The target was an ogr/Delta-like zinc finger family protein from Proteus.

Target sequence: MKLIKVLCPACSAKAKIHYIKMKGENNDPELYCACNDLECGMTFVLDVTFSHTLNPSKLTQSSPSIEQGENSHVI

Starting minibinder: GYVYLNVDVELEISRDGKNIEMRILRMRFYGEETVEIDFSDRPEYARPGSPAFNFLRRMGFSPDEVDDVINIILLMSFARAYRIIKRLEQ

Co-folded model of the target and the binder:
């Protein structure tokens, strides 16, 4: 299983998420994080935003059929 | 392989205008014993030697994976709470 890592931008130690704010009309997440290294003490905010499309939506394509069937990993 | 965790998460949720704010209060793991992280009283979460750290180590997570697992549980909890909020707005 691959795990999401949150690293402190100052010292590269692990960081913990303790708070989220969903901002604005798009409810873009802001993740409030604190560095695990108490001597560093950095706190910071990570933004989660759309980056780019890999496959366009079938809902916006000219297609004679719609296929569904997705099995995500169960964890 | 797969690891199964039985976890409860308690969140404080509030609305400030268009913003939705979610704060973790407690995380509770169930197994041979019950272990709790109280985020309001212990800002230094799951440090080595803590009950939560040891619990996750016994579940097979390496020392460097413990915080990653806690962060994933939080993200999943936030996403679930957000979905509930959006359903209630319908």

All structures and binding changes here came from a computational model judging predicted interfaces; none was measured.

The first mutant combined Ile20→Lys, in the binder's second strand, with Tyr45→Gln, in a loop, and was predicted to diminish binding. Binder Ile20 had paired backbones with target Met22 and packed against it, while Tyr45 lay against target Lys16. The mutant could not be placed reliably on the target. A charge beside methionine or the loss of the aromatic ring could each have been responsible.

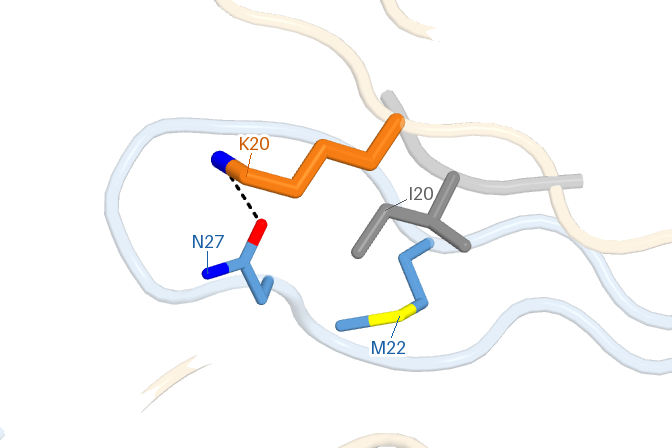
Ile20→Lys, with the old side chain in gray, the new one in orange, and target Met22 and Asn27 in blue. Throughout, dashed lines are the polar contacts of just the one model drawn; the text counts only contacts that most of the models share.

Glu44→Met in the loop and Asp68→Val in the second helix were together predicted to diminish binding. Glu44 had touched target Leu38, and Asp68 had sat against target Leu3 and Lys5 while forming a salt bridge with Lys14. No dependable complex emerged, though removing an acid from among lysines was a plausible cost.

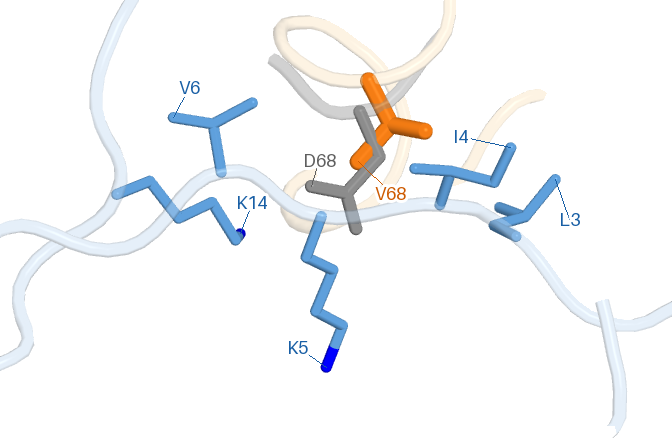
Asp68→Val beside target Leu3, Ile4, Lys5, Val6 and Lys14.

Asn19→Asp with Ile24→Pro, both in the second strand, was predicted to boost binding greatly, and this mutant replaced the start as the incumbent, the best design so far. Asp19 kept the hydrogen bond to the backbone of target Gly24 and added a salt bridge with Lys23. Where Ile24 had only grazed target His18, Pro24 rested on target Tyr19, as proline rings often do on aromatics. Binder Arg42 also reached target His18, and binder Lys18 and Lys86 gained hydrogen bonds to target Asn27. Either mutation could have driven the gain.

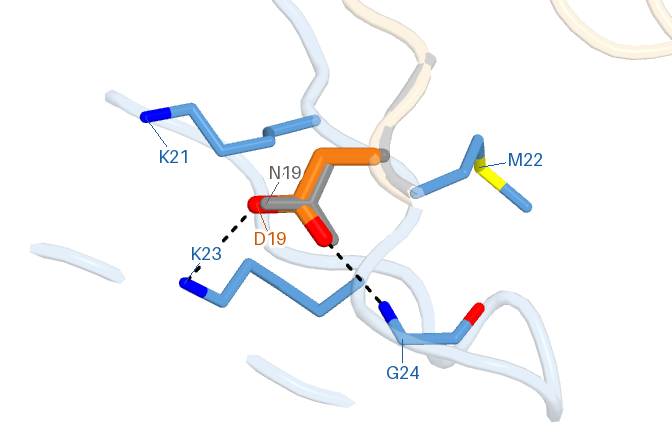
Asn19→Asp beside target Lys21, Met22, Lys23 and Gly24.

On that background, the reversion Pro24→Ile plus Arg83→Glu was predicted to diminish binding sharply. The restored isoleucine met target His18 in place of Tyr19, while helix position 83 made no lasting target contact with either charge. This suggested that the proline mattered, although an indirect effect of the charge reversal could not be excluded.

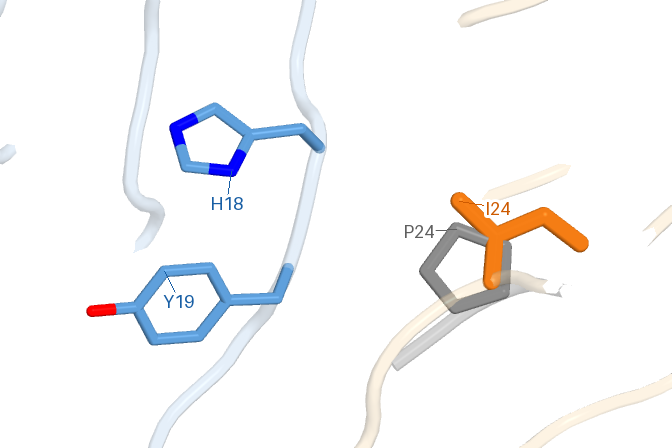
Pro24→Ile with target His18 and Tyr19.

Lys18→Arg, in the loop before the second strand, was predicted to diminish binding greatly. The lysine had lain along target Gly24 and Glu25, its backbone hydrogen-bonded to Asn27. Arginine retained only the salt bridge with Glu25, and binder Asp19 lost its packing against target Lys23. Positive charge alone was apparently not enough, perhaps because the broader guanidinium fitted this turn poorly.

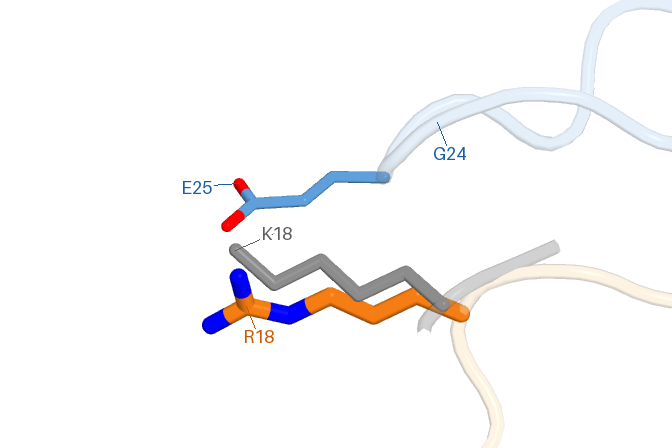
Lys18→Arg near target Gly24 and Glu25.

With Tyr45→His, predicted binding was much diminished. Histidine still leaned on target Lys16, but binder Arg42 lost its packing with target His18, as did Asp19 with target Lys23. The smaller, more polar ring may have shifted the loop, yet the local contacts did not account for so large a drop.

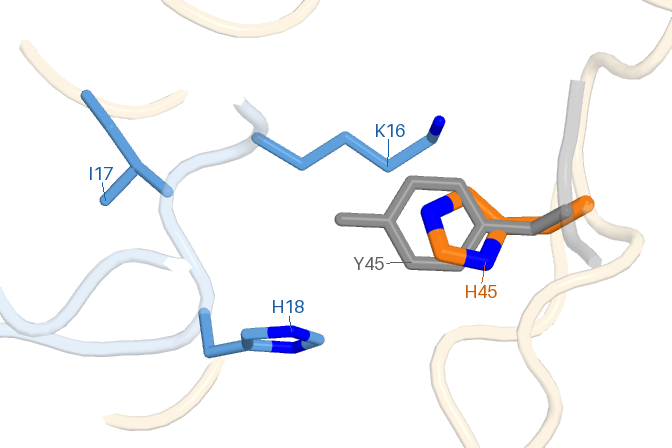
Tyr45→His with target Lys16, Ile17 and His18.

Asp19→Gly together with Tyr45→Ser left predicted binding about the same, and the incumbent stayed. Glycine gave up the links to target Lys23 and Gly24, and serine no longer reached target Lys16, while binder Phe61 picked up target Leu3. The contacts did not explain why these losses were tolerated, but neither Asp19 nor a ring at position 45 could be called indispensable.

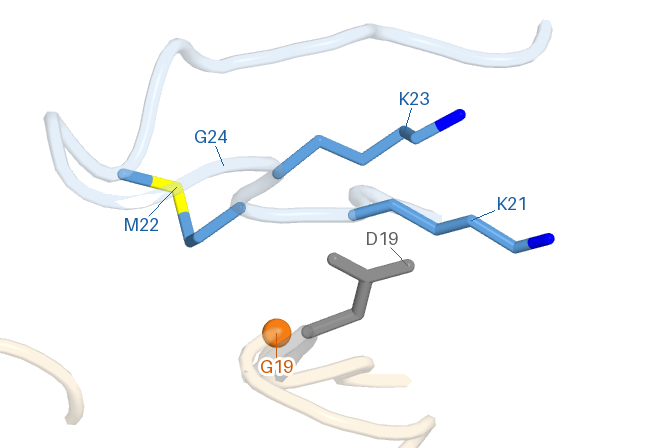
Asp19→Gly alongside target Lys21, Met22, Lys23 and Gly24.

In the second helix, Asp67→Tyr was predicted to diminish binding severely. The aspartate had formed a salt bridge with target Lys16 and a hydrogen bond with Asn36. The model found no convincing arrangement for the mutant; presumably a bulky, neutral ring could not stand in for a compact acid at this polar spot.

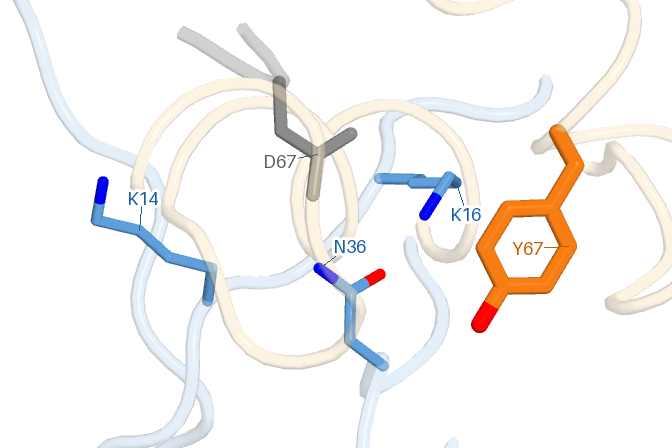
Asp67→Tyr, overlaid on the earlier design's pose, with target Lys14, Lys16 and Asn36.

Farther along the helix, Leu75→Ile greatly diminished predicted binding. Leucine had nestled against target Ile17 and Leu31, and the mutant's placement was uncertain. Because the isomers share size and hydrophobicity, shape was the likely issue: isoleucine branches nearer the backbone and suits a helix somewhat less well.

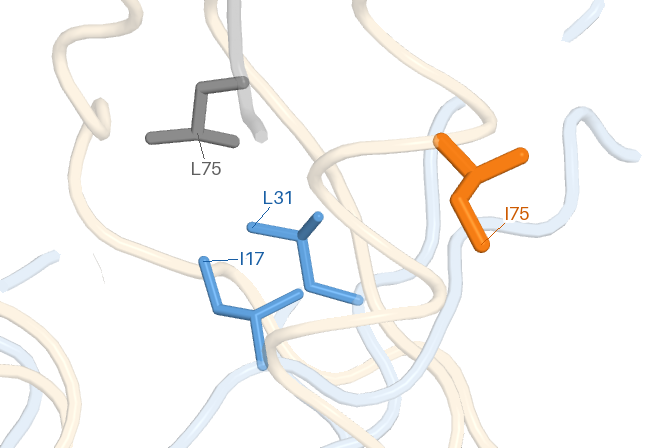
Leu75→Ile, superposed on the earlier design's pose, with target Ile17 and Leu31.

The pair Pro24→Ser and Phe78→Ile was predicted to diminish binding markedly. Pro24 from the strand and Phe78 from the helix had converged on target Tyr19, with Phe78 also touching target Ile20. Removing both rings probably loosened that cluster, but there was no trustworthy complex to show it.

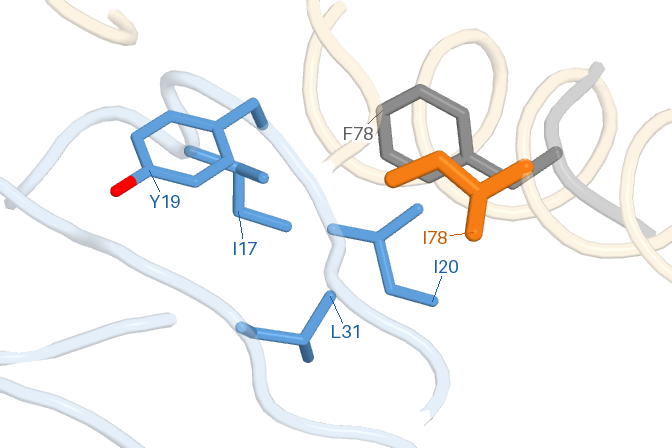
Phe78→Ile, laid onto the earlier design's pose, with target Ile17, Tyr19, Ile20 and Leu31.

When Arg23→Leu accompanied Phe78→Tyr, binding was predicted to diminish steeply. Binder Arg23 had also lain against target Tyr19, and the mutant could not be positioned with confidence. Leucine may have been a poorer partner for that ring, or the new hydroxyl at position 78 may have been unwelcome in nonpolar surroundings.

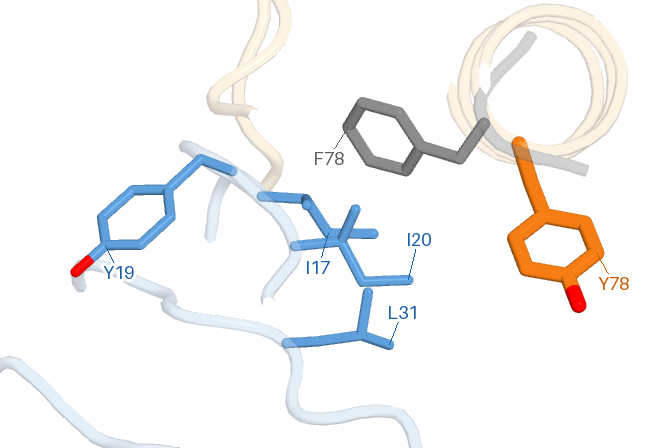
Phe78→Tyr, set in the earlier design's pose, with target Ile17, Tyr19, Ile20 and Leu31.

Asp19→Arg was predicted to diminish binding. Arginine lost the links to target Lys23 and Gly24 and merely brushed target Met22, while binder Lys18 lost its packing with target Gly24 and Glu25. Since the glycine-bearing mutant had tolerated losing the salt bridge, the likelier problem was a long, positive side chain near the target's lysines.

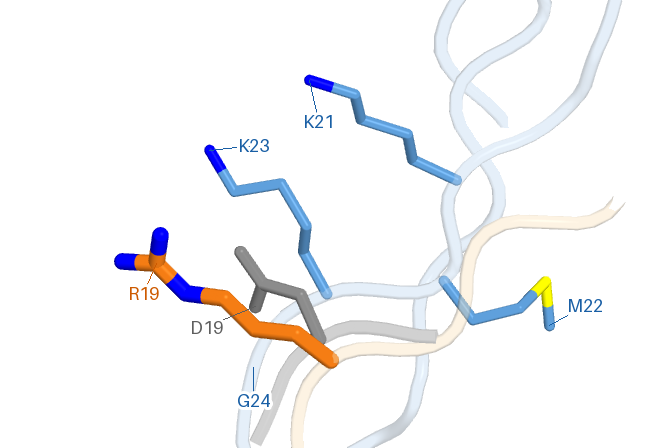
Asp19→Arg near target Lys21, Met22, Lys23 and Gly24.

The helix mutation Ile72→Asn was predicted to boost binding and was carried forward. Asparagine preserved the packing against target Leu3 and Ile4 and added a hydrogen bond to the Ile4 backbone. Despite its greasy side chains, this target loop seemed to reward a polar partner for its main chain.

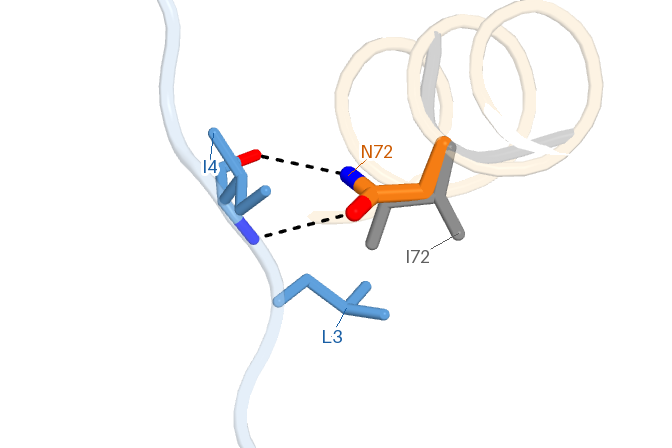
Ile72→Asn with target Leu3 and Ile4.

Next door, Asn71→Ser diminished predicted binding relative to the new incumbent. Asn71 had hydrogen-bonded to the backbone of target Ala15 and Ile17, whereas serine held only Ile17. The shorter side chain probably could not span that stretch of strand, and contacts gained elsewhere did not compensate.

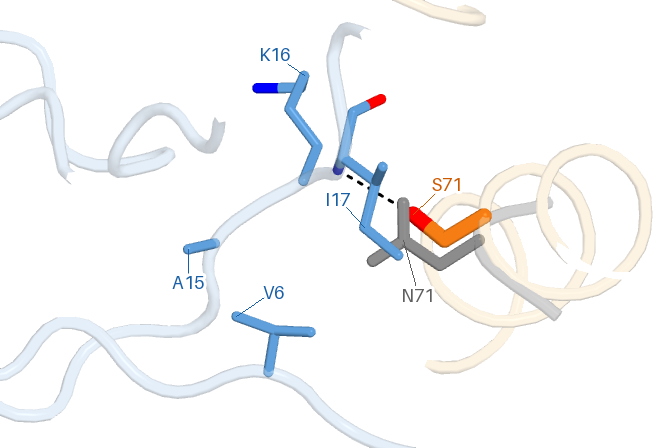
Asn71→Ser with target Val6, Ala15, Lys16 and Ile17.

Combining Ala46→Ser with Asn72→Ser was predicted to boost binding, and both entered the incumbent. In the loop, where alanine had made no stable contact, Ser46 hydrogen-bonded to target Lys16. Ser72 kept the bond to the target Ile4 backbone but shed the packing, and binder Glu65 regained an earlier contact with target Leu3. The added hydrogen bond was an attractive explanation, though neither mutation was tested alone.

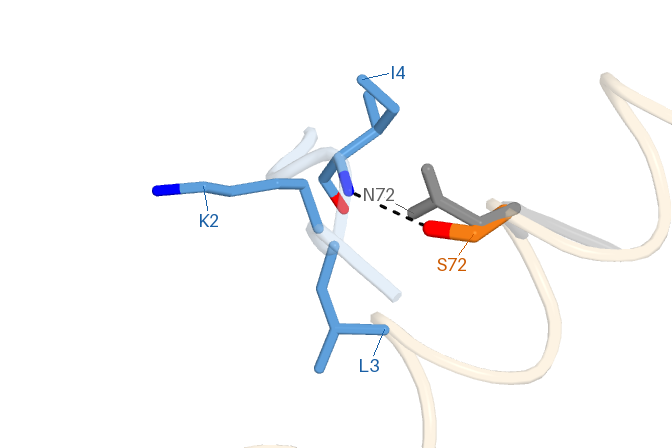
Asn72→Ser beside target Lys2, Leu3 and Ile4.

Back in the strand, Ile20→Trp was predicted to diminish binding drastically. The isoleucine had packed against target Met22 where the backbones paired, and no reliable binding mode was found with tryptophan. The indole may have crowded that pairing. Taken with the earlier lysine-bearing mutant, this suggested a preference for a medium-sized hydrophobic residue.

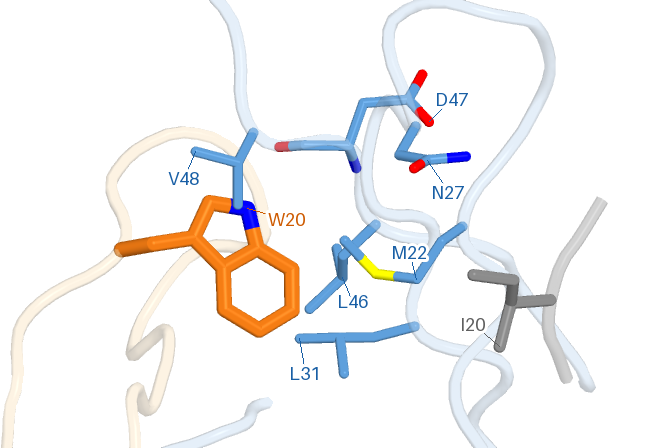
Ile20→Trp, overlaid on the earlier design's pose, with target Met22, Asn27, Leu31, Leu46, Asp47 and Val48.

For Glu21→Asp with Tyr45→Lys, the prediction was diminished binding. The shortened acid moved from target Tyr19 to Lys21, while Lys45 left target Lys16 and only skimmed His18, with which binder Arg42 lost contact. Either reduced cover of Tyr19 or a positive charge near Lys16 could have contributed.

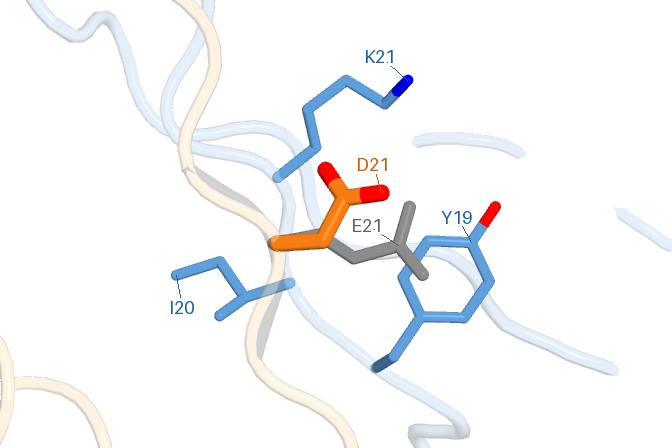
Glu21→Asp with target Tyr19, Ile20 and Lys21.

Asp64→Glu with the reversion Ser72→Asn was predicted to leave binding essentially unchanged, so neither was kept. Position 64 bonded to target Lys14 through its backbone, which either acid could do. Asn72 again packed against target Leu3 and Ile4 and kept the hydrogen bond, while binder Glu65 and Val69 lost Leu3. Serine and asparagine therefore looked comparable here, unless the two mutations offset each other.

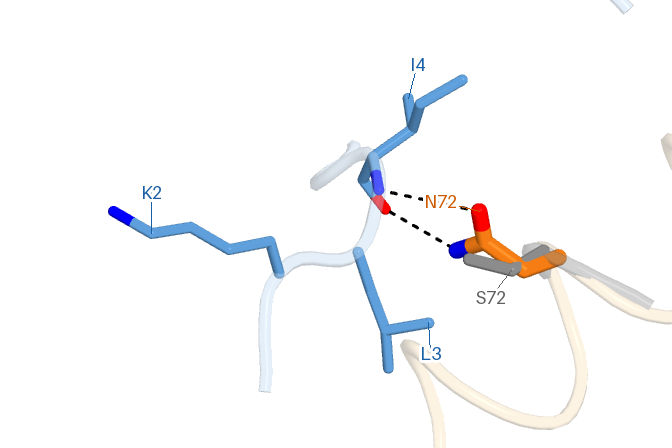
Ser72→Asn beside target Lys2, Leu3 and Ile4.

The best design overall carried Asn19→Asp, Ile24→Pro, Ala46→Ser and Ile72→Ser. Together these were predicted to boost binding greatly over the start, with a confidently modelled interface.

Final sequence: GYVYLNVDVELEISRDGKDIEMRPLRMRFYGEETVEIDFSDRPEYSRPGSPAFNFLRRMGFSPDEVDDVINSILLMSFARAYRIIKRLEQ

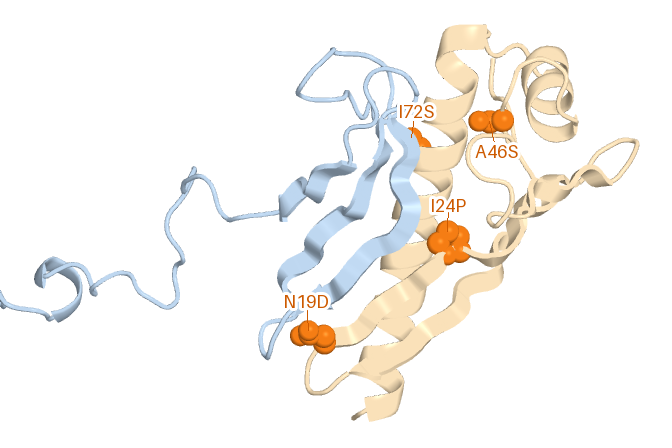
The whole final complex, with the target in pale blue, the binder in pale orange and the side chains that differ from the start as orange spheres.

The predictions favored a binder that paired its strand with the backbone of target Ile20 and Met22 and laid a helix alongside. In and near that binder strand, they preferred lysine at 18, a medium hydrophobe at 20, and Glu21, Arg23 and Pro24 gathered around target Tyr19. An acid at 19 suited target Lys23 without appearing essential. On the helix, they favored Leu75 and Phe78 against target Ile17 and Leu31, acids at 67 and 68 facing target Lys16 and Lys14, and polar side chains that reached the target's backbone: asparagine at 71, and serine or asparagine at 72. The best loop presented Tyr45 and Ser46 to target Lys16.

Single mutations argued against arginine at binder positions 18 and 19, bulky aromatics at 20 and 67, histidine at 45, serine at 71 and isoleucine at 75. The preferences at 21, 23, 24, 46, 68 and 78 rested on paired mutations and were less certain.